# A nanobody against Vibrio vulnificus SdhE

The nanobody covers a surface of the FAD assembly factor SdhE from Vibrio vulnificus that runs from an early helix, across a later helix and its adjoining loop, to the C-terminal helix and tail. Leucine, valine and methionine lie here among polar and charged residues.

Target sequence: MYTTEEKARIRWACRRGMLELDVVVMPFFEECFDKLSEQEQRDFVSLLECDDPDLFTWVMGHGRSENLGHASMVDKIVAHNLSKVR

Starting nanobody: QVQLVESGGGLVQAGGSLRLSCAASRYPSGTWYLAWFRRAPGKEREFVAAITYIGGITYYADSVKGRFTISRDHAKNTVSLQMNSLRPEDTAVYYCAILALVRGYTGFEIYAYWGQGTRVTVSA

The predicted pose of the binder on its target:
Amino acid sequence: MYTTEEKARIRWACRRGMLELDVVVMPFFEECFDKLSEQEQRDFVSLLECDDPDLFTWVMGHGRSENLGHASMVDKIVAHNLSKVR
Amino acid sequence: QVQLVESGGGLVQAGGSLRLSCAASRYPSGTWYLAWFRRAPGKEREFVAAITYIGGITYYADSVKGRFTISRDHAKNTVSLQMNSLRPEDTAVYYCAILALVRGYTGFEIYAYWGQGTRVTVSA
């Protein structure tokens, strides 16, 4: 469970050096993070600690992480973005 | 420009199978996913299946998992949907889509290119 201060830091971490990541990652945080289980929230925070090239590779579907928690979280992020397409 | 043409729709009895195909004239820069959506009578268009353009990673709506398989053929610029164990609730117009990350006025955005749709009717 994260405090308001901790969530502000997490929100800042969602701003990446690659704009393609911002369009995918930030909306997921804003719309889904509070609804995630505690473990899923930890997986998301841990995923944000990875380098932008890795995040880009995984989000774009060019490869998958060997870390199962990160791979599962990327799947949730992608599924959220797909669900919004009308 | 980008043109998507679906084919393979038709009338089939419950329990049957159909294979949909979608031919693209080209894949625009920024192509992220190739996807199928469907619109049942009186409902909004909904996600069915997607495959990542480069890595081939697939995603399915829960309602179709285990019954539908999405695939692509890069050489032919086609994406296909194999639909098995069809149910009356699968009745819909099925749309092929290309989802791309494109530069817009306010930054990058997700843009969808749509086909015209192919009708699938599953009778009881």

All structures and effects here are computed predictions, plausible but untested by experiment. Numbering is sequential along each chain and follows no antibody scheme. Each mutant is made from, and compared with, the best design so far, called the incumbent. All substitutions are in the binder.

## Proline 28 to isoleucine, tryptophan 32 to asparagine

What follows from changing these CDR1 residues?

The mutant is predicted to bind worse, so the starting design stays. Pro28 has no steady contact, but Trp32 rests against target Val24 and Met60 and hydrogen-bonds to the backbone of Val59. Losing that ring may be the cause, though the mutant cannot be placed reliably on the target.

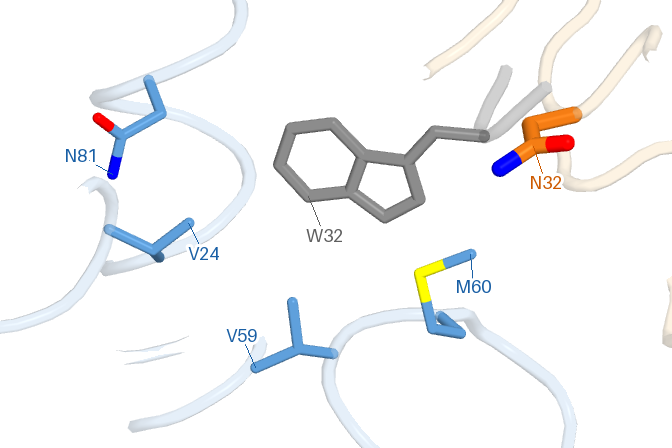
Tryptophan 32 to asparagine, with the old side chain gray, the new one orange, and target Val24, Val59, Met60 and Asn81 blue. Only one of the repeated predictions is pictured each time, with dashes for its possible hydrogen bonds; the text follows the consensus of the predictions, so the two can differ.

## Isoleucine 54 to valine

Does shortening this CDR2 side chain matter?

Predicted binding is about the same, and the incumbent stays. Both residues touch target His62, suggesting that isoleucine's extra carbon adds little.

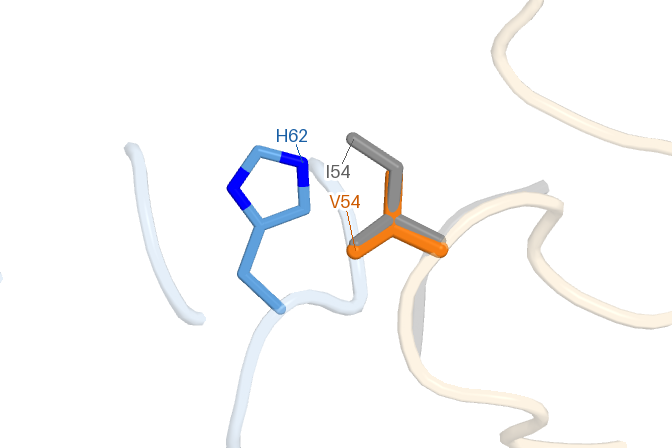
Isoleucine 54 to valine, beside target His62.

## Tryptophan 32 to tyrosine, threonine 106 to aspartate

How does a smaller CDR1 ring fare alongside an acid in CDR3?

The predicted effect is negative, and neither is kept. Tyr32 reaches target Met60 but loses Val24 and the hydrogen bond to Val59, while binder Leu101 loses Met60. Position 106 makes no lasting contact either way, so the ring change is the likelier cause.

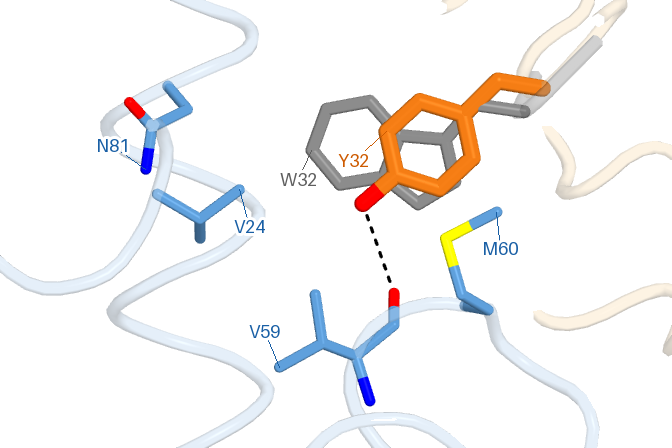
Tryptophan 32 to tyrosine, with target Val24, Val59 and Met60.

## Leucine 101 to phenylalanine

What does an aromatic ring do at this CDR3 position?

It is predicted to strengthen binding, and the mutant becomes the incumbent. Phe101 keeps leucine's contacts with target Glu20 and Met60 and adds Val23 and Val24. Binder Phe108 also gains target Val23. The broader ring probably fills this nonpolar patch more completely.

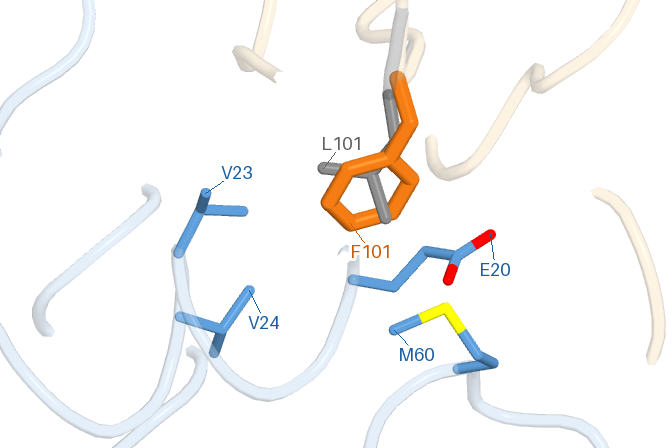
Leucine 101 to phenylalanine, among target Glu20, Val23, Val24 and Met60.

## Threonine 31 to valine, tyrosine 59 to histidine

What happens when CDR1 and CDR2 change together?

This mutant is predicted to bind better, and both substitutions carry forward. In CDR2, His59 lies against target Asp75, Val78 and Leu82 as tyrosine does, but lacks its hydrogen bond to Asp75. Position 31 has no steady contact before or after. The contacts do not explain the gain.

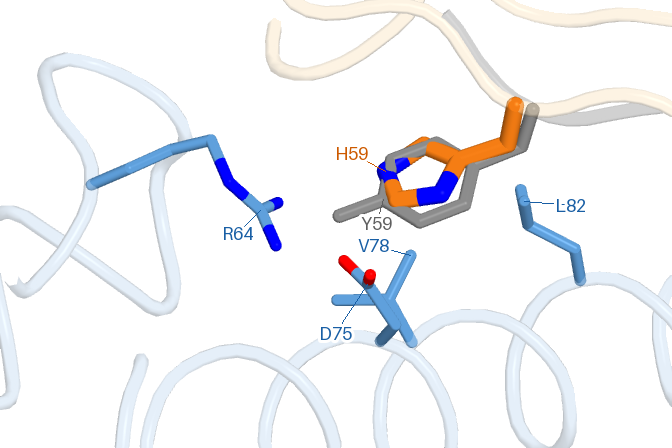
Tyrosine 59 to histidine, near target Asp75, Val78 and Leu82.

## Histidine 59 to tryptophan, phenylalanine 108 to valine

What if a CDR2 side chain grows while one in CDR3 shrinks?

The pair is predicted to weaken binding greatly and is dropped. Trp59 keeps histidine's partners, whereas Val108 retains target Leu19 and Val23 but loses Glu20. The salt bridge from binder Glu44 to target Arg86 also disappears. Crowding at 59 or thinner packing at 108 could be responsible.

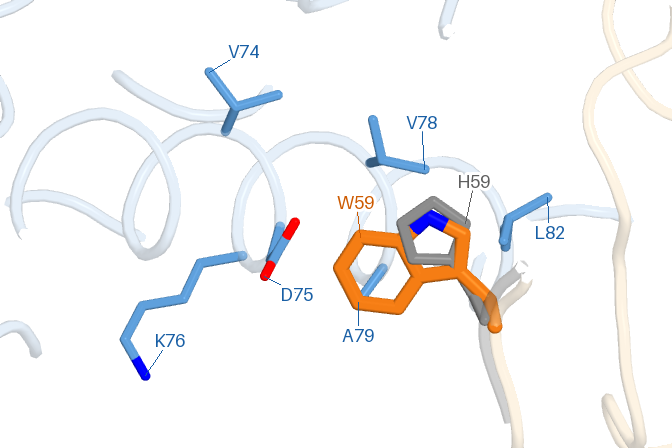
Histidine 59 to tryptophan, with target Asp75, Val78, Leu82 and their neighbours.

## Isoleucine 57 to threonine, phenylalanine 108 to tyrosine

How do hydroxyl groups in CDR2 and CDR3 affect the design?

The predicted effect is roughly neutral, leaving the incumbent in place. Thr57 gives up target Gly63 and Arg64 but still touches Gly61, gaining a hydrogen bond to its backbone as binder Thr52 loses one. Tyr108 keeps target Leu19, Glu20 and Val23. Binder Trp32 gains target Val78 and Asn81, and binder Ile110 gains target Val23, so gains and losses may cancel.

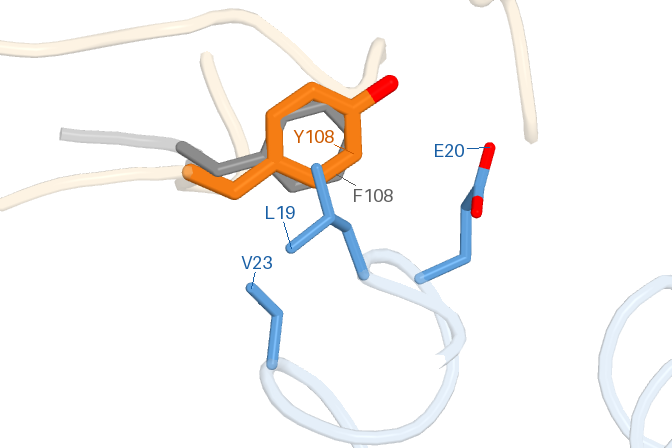
Phenylalanine 108 to tyrosine, beside target Leu19, Glu20 and Val23.

## Tryptophan 32 to methionine, phenylalanine 108 to arginine

What comes of exchanging these rings for flexible chains?

The mutant is predicted to bind far worse and is set aside. Met32 keeps only target Met60, and Arg108 trades target Glu20 for Asp22. Binder Phe101 loses target Val24, although binder Tyr33 gains a hydrogen bond to the target's Val59 backbone. Flexible chains probably cover these nonpolar surfaces less well.

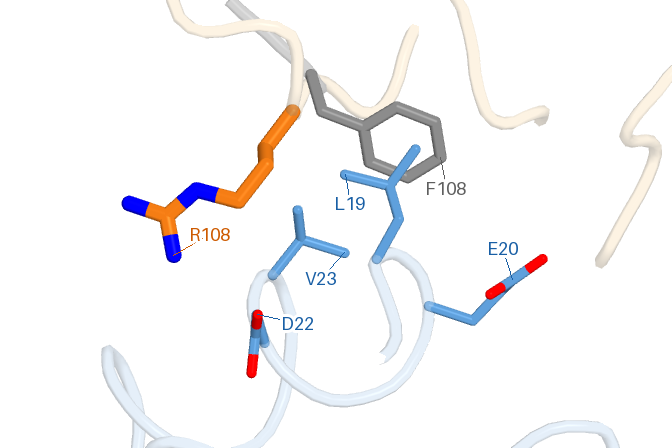
Phenylalanine 108 to arginine, with target Leu19, Glu20, Asp22 and Val23.

## Tyrosine 33 to phenylalanine, glycine 104 to leucine

What is the effect of making CDR1 and CDR3 more hydrophobic?

The predicted effect is positive, and both substitutions join the incumbent. Phe33 meets target Val78 and Leu82 just as tyrosine does, position 104 remains without a steady partner, and binder Trp32 gains target Asn81. A plain ring may suit those nonpolar neighbours, or leucine may restrict CDR3's motion; their contributions cannot be separated.

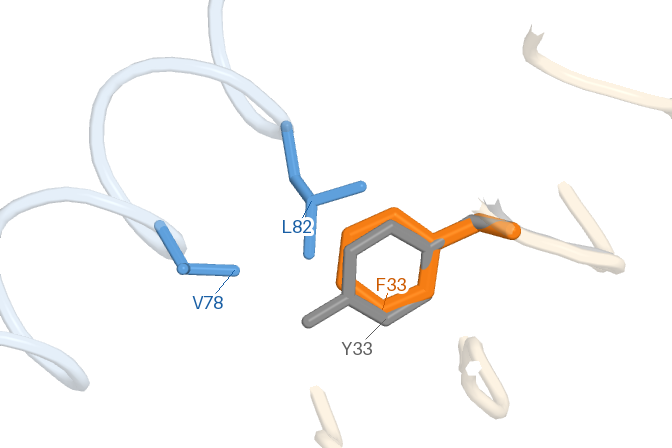
Tyrosine 33 to phenylalanine, against target Val78 and Leu82.

## Phenylalanine 101 to tyrosine, phenylalanine 108 to tyrosine

What if both CDR3 rings carry a hydroxyl?

This is predicted to weaken binding sharply, so both phenylalanines stay. Each tyrosine hydrogen-bonds to target Glu20, Tyr101 to its backbone. However, Tyr101 loses target Val24, Tyr108 loses target Val23, and binder Trp32 loses target Asn81. The new bonds may not repay the lost packing and the cost of stripping water from the hydroxyls.

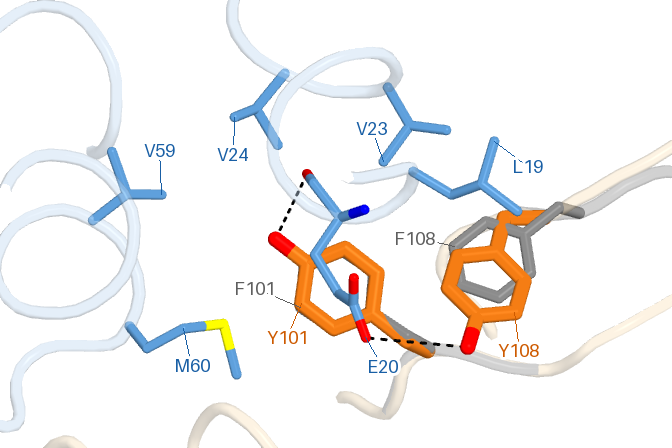
Phenylalanines 101 and 108 to tyrosine, with target Leu19, Glu20, Val23, Val24 and Met60.

## Phenylalanine 33 to proline, leucine 99 to histidine

How does proline in CDR1 combine with histidine in CDR3?

The predicted effect is strongly negative, and the incumbent stands. Phe33 ordinarily covers target Val78 and Leu82, and Leu99 touches target Val85. The mutant's placement is too uncertain to assign contacts. Proline may distort its loop, and histidine may be too polar for its neighbour.

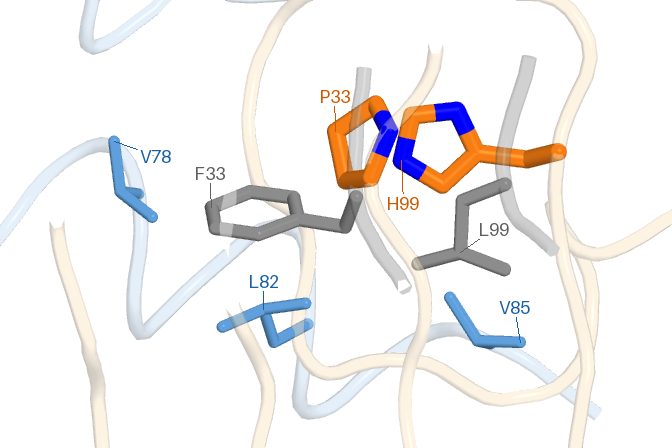
Phenylalanine 33 to proline and leucine 99 to histidine, overlaid on the earlier pose with target Val78, Leu82 and Val85.

## Phenylalanine 33 to isoleucine, phenylalanine 101 to asparagine

What do a branched chain and an amide do in place of these rings?

The mutant is predicted to bind much worse and is discarded. Ile33 keeps target Leu82 but loses Val78, while Asn101 retains only target Glu20. Binder Ile110 picks up target Val23, apparently too little to replace the lost hydrophobic coverage.

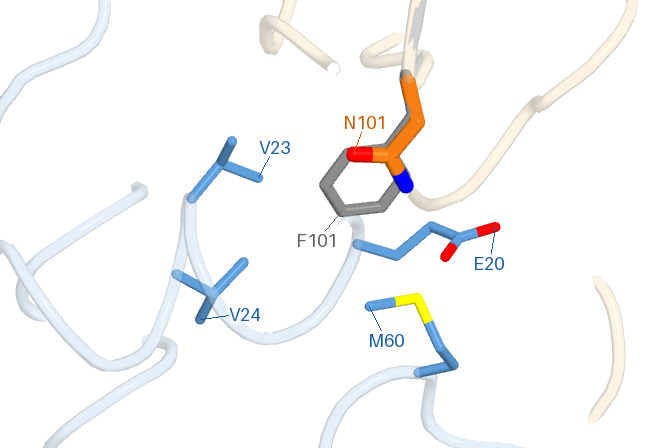
Phenylalanine 101 to asparagine, among target Glu20, Val23, Val24 and Met60.

## Phenylalanine 33 to asparagine, alanine 50 to threonine

How do polar residues fare at these CDR1 and CDR2 sites?

They are predicted to weaken binding greatly, and neither is retained. In the incumbent, both positions touch target Leu82, and Phe33 also meets target Val78. Polar groups plausibly suit this patch poorly, but no dependable model of the mutant complex emerges.

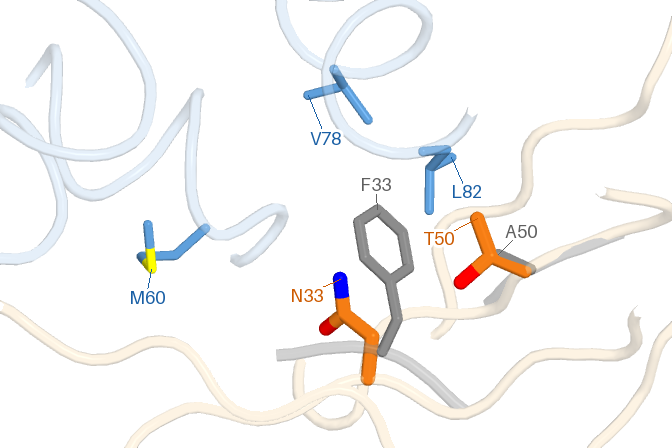
Phenylalanine 33 to asparagine and alanine 50 to threonine, overlaid on the earlier pose with target Met60, Val78 and Leu82.

## Isoleucine 54 to serine, phenylalanine 101 to leucine

What happens when leucine returns alongside a serine in CDR2?

The predicted effect is negative, so the incumbent remains. Ser54 still touches target His62, but Leu101 holds only target Met60. Among other shifts, binder Thr52 loses its hydrogen bond to target Gly61. The result fits the earlier preference for phenylalanine, though serine may contribute.

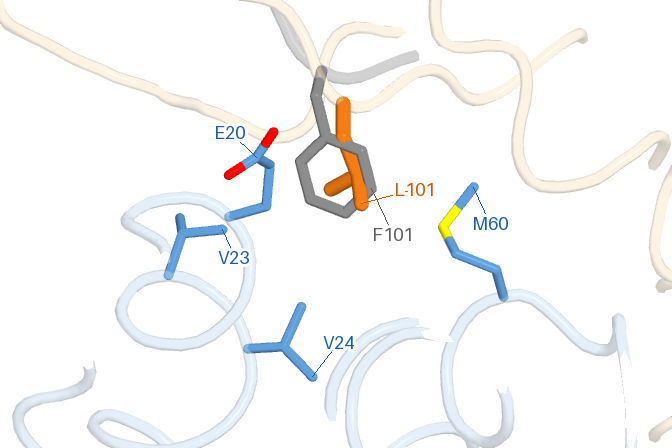
Phenylalanine 101 to leucine, with target Glu20, Val23, Val24 and Met60.

## Tryptophan 32 to isoleucine, phenylalanine 108 to tyrosine

What does an aliphatic CDR1 residue do when paired with this tyrosine?

The mutant is predicted to bind far worse and is not kept. Ile32 retains target Met60 but loses Val24, Asn81 and the Val59 hydrogen bond. Tyr108 preserves its ring's contacts and adds a hydrogen bond to target Glu20, making tryptophan's removal the likelier cause.

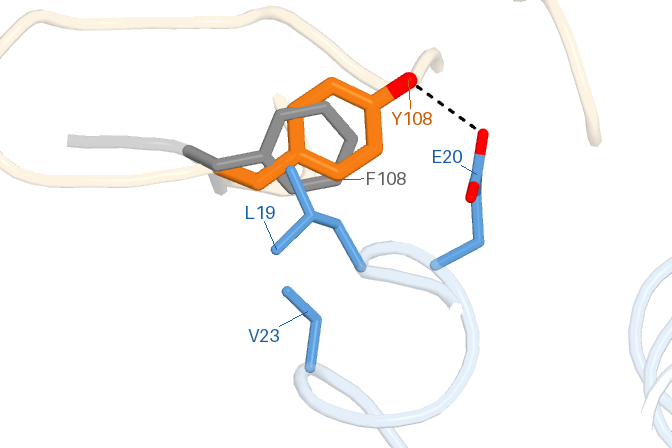
Phenylalanine 108 to tyrosine, near target Leu19, Glu20 and Val23.

## Threonine 52 to asparagine, phenylalanine 101 to leucine

How does leucine fare with an amide in CDR2?

Together they are predicted to weaken binding severely, and the incumbent stays. Leu101 loses target Val23 and Val24. Asn52 still touches target Gly61, but its hydrogen bond moves from that backbone to Met60's, and binder Ile57 loses target Gly63. A shifted CDR2 may compound the loss of the ring.

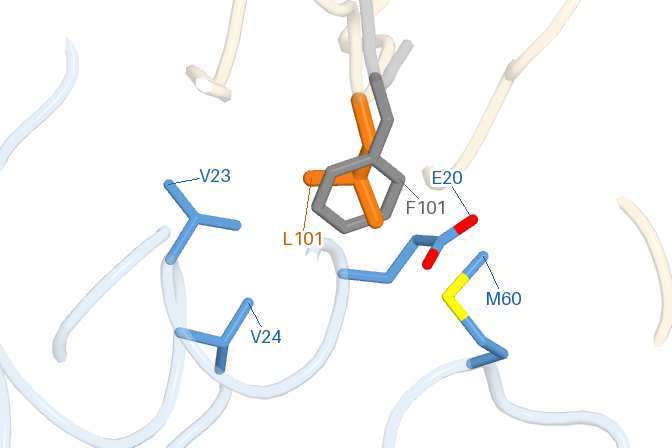
Phenylalanine 101 to leucine, beside target Glu20, Val23, Val24 and Met60.

## The resulting design and the target's preferences

The best design carries threonine 31 to valine, tyrosine 33 to phenylalanine, tyrosine 59 to histidine, leucine 101 to phenylalanine and glycine 104 to leucine. It is predicted to bind far better than the start, with a confidently modelled interface.

Final nanobody: QVQLVESGGGLVQAGGSLRLSCAASRYPSGVWFLAWFRRAPGKEREFVAAITYIGGITHYADSVKGRFTISRDHAKNTVSLQMNSLRPEDTAVYYCAILAFVRLYTGFEIYAYWGQGTRVTVSA

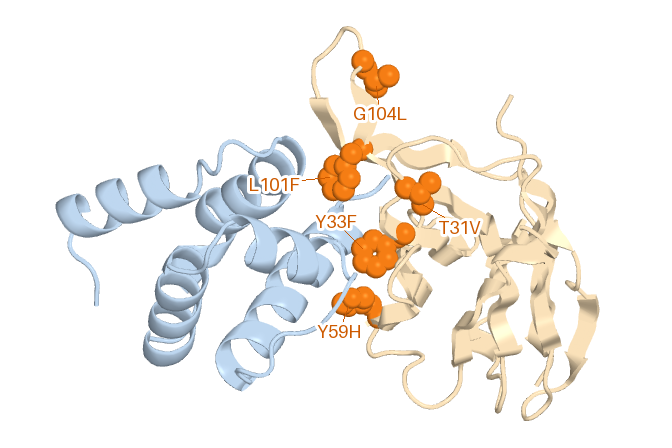
The final complex, with the target pale blue, the binder pale orange, and side chains that differ from the start as orange spheres.

The predictions favor large aromatic side chains over target Leu19, Glu20, Val23, Val24 and Met60, supplied by binder Trp32, Phe101 and Phe108. Only Phe101 has its benefit isolated by a single substitution. Against target Val78 and Leu82, they favor binder Phe33 and His59, each adopted with another change. Binder Leu99 and framework Phe37 and Trp114 provide nonpolar cover for target Val85, while binder Thr52 and Gly55 hydrogen-bond to the backbone of target Gly61. Binder position 54 accepts isoleucine or valine.

On the evidence of paired substitutions, the predictions favor keeping the rings at binder positions 32, 33, 101 and 108, and avoiding polar replacements at 33 and 101. Tyrosine at 108 appears tolerable in one pairing, but new hydrogen bonds seem a poor trade where they cost hydrophobic packing.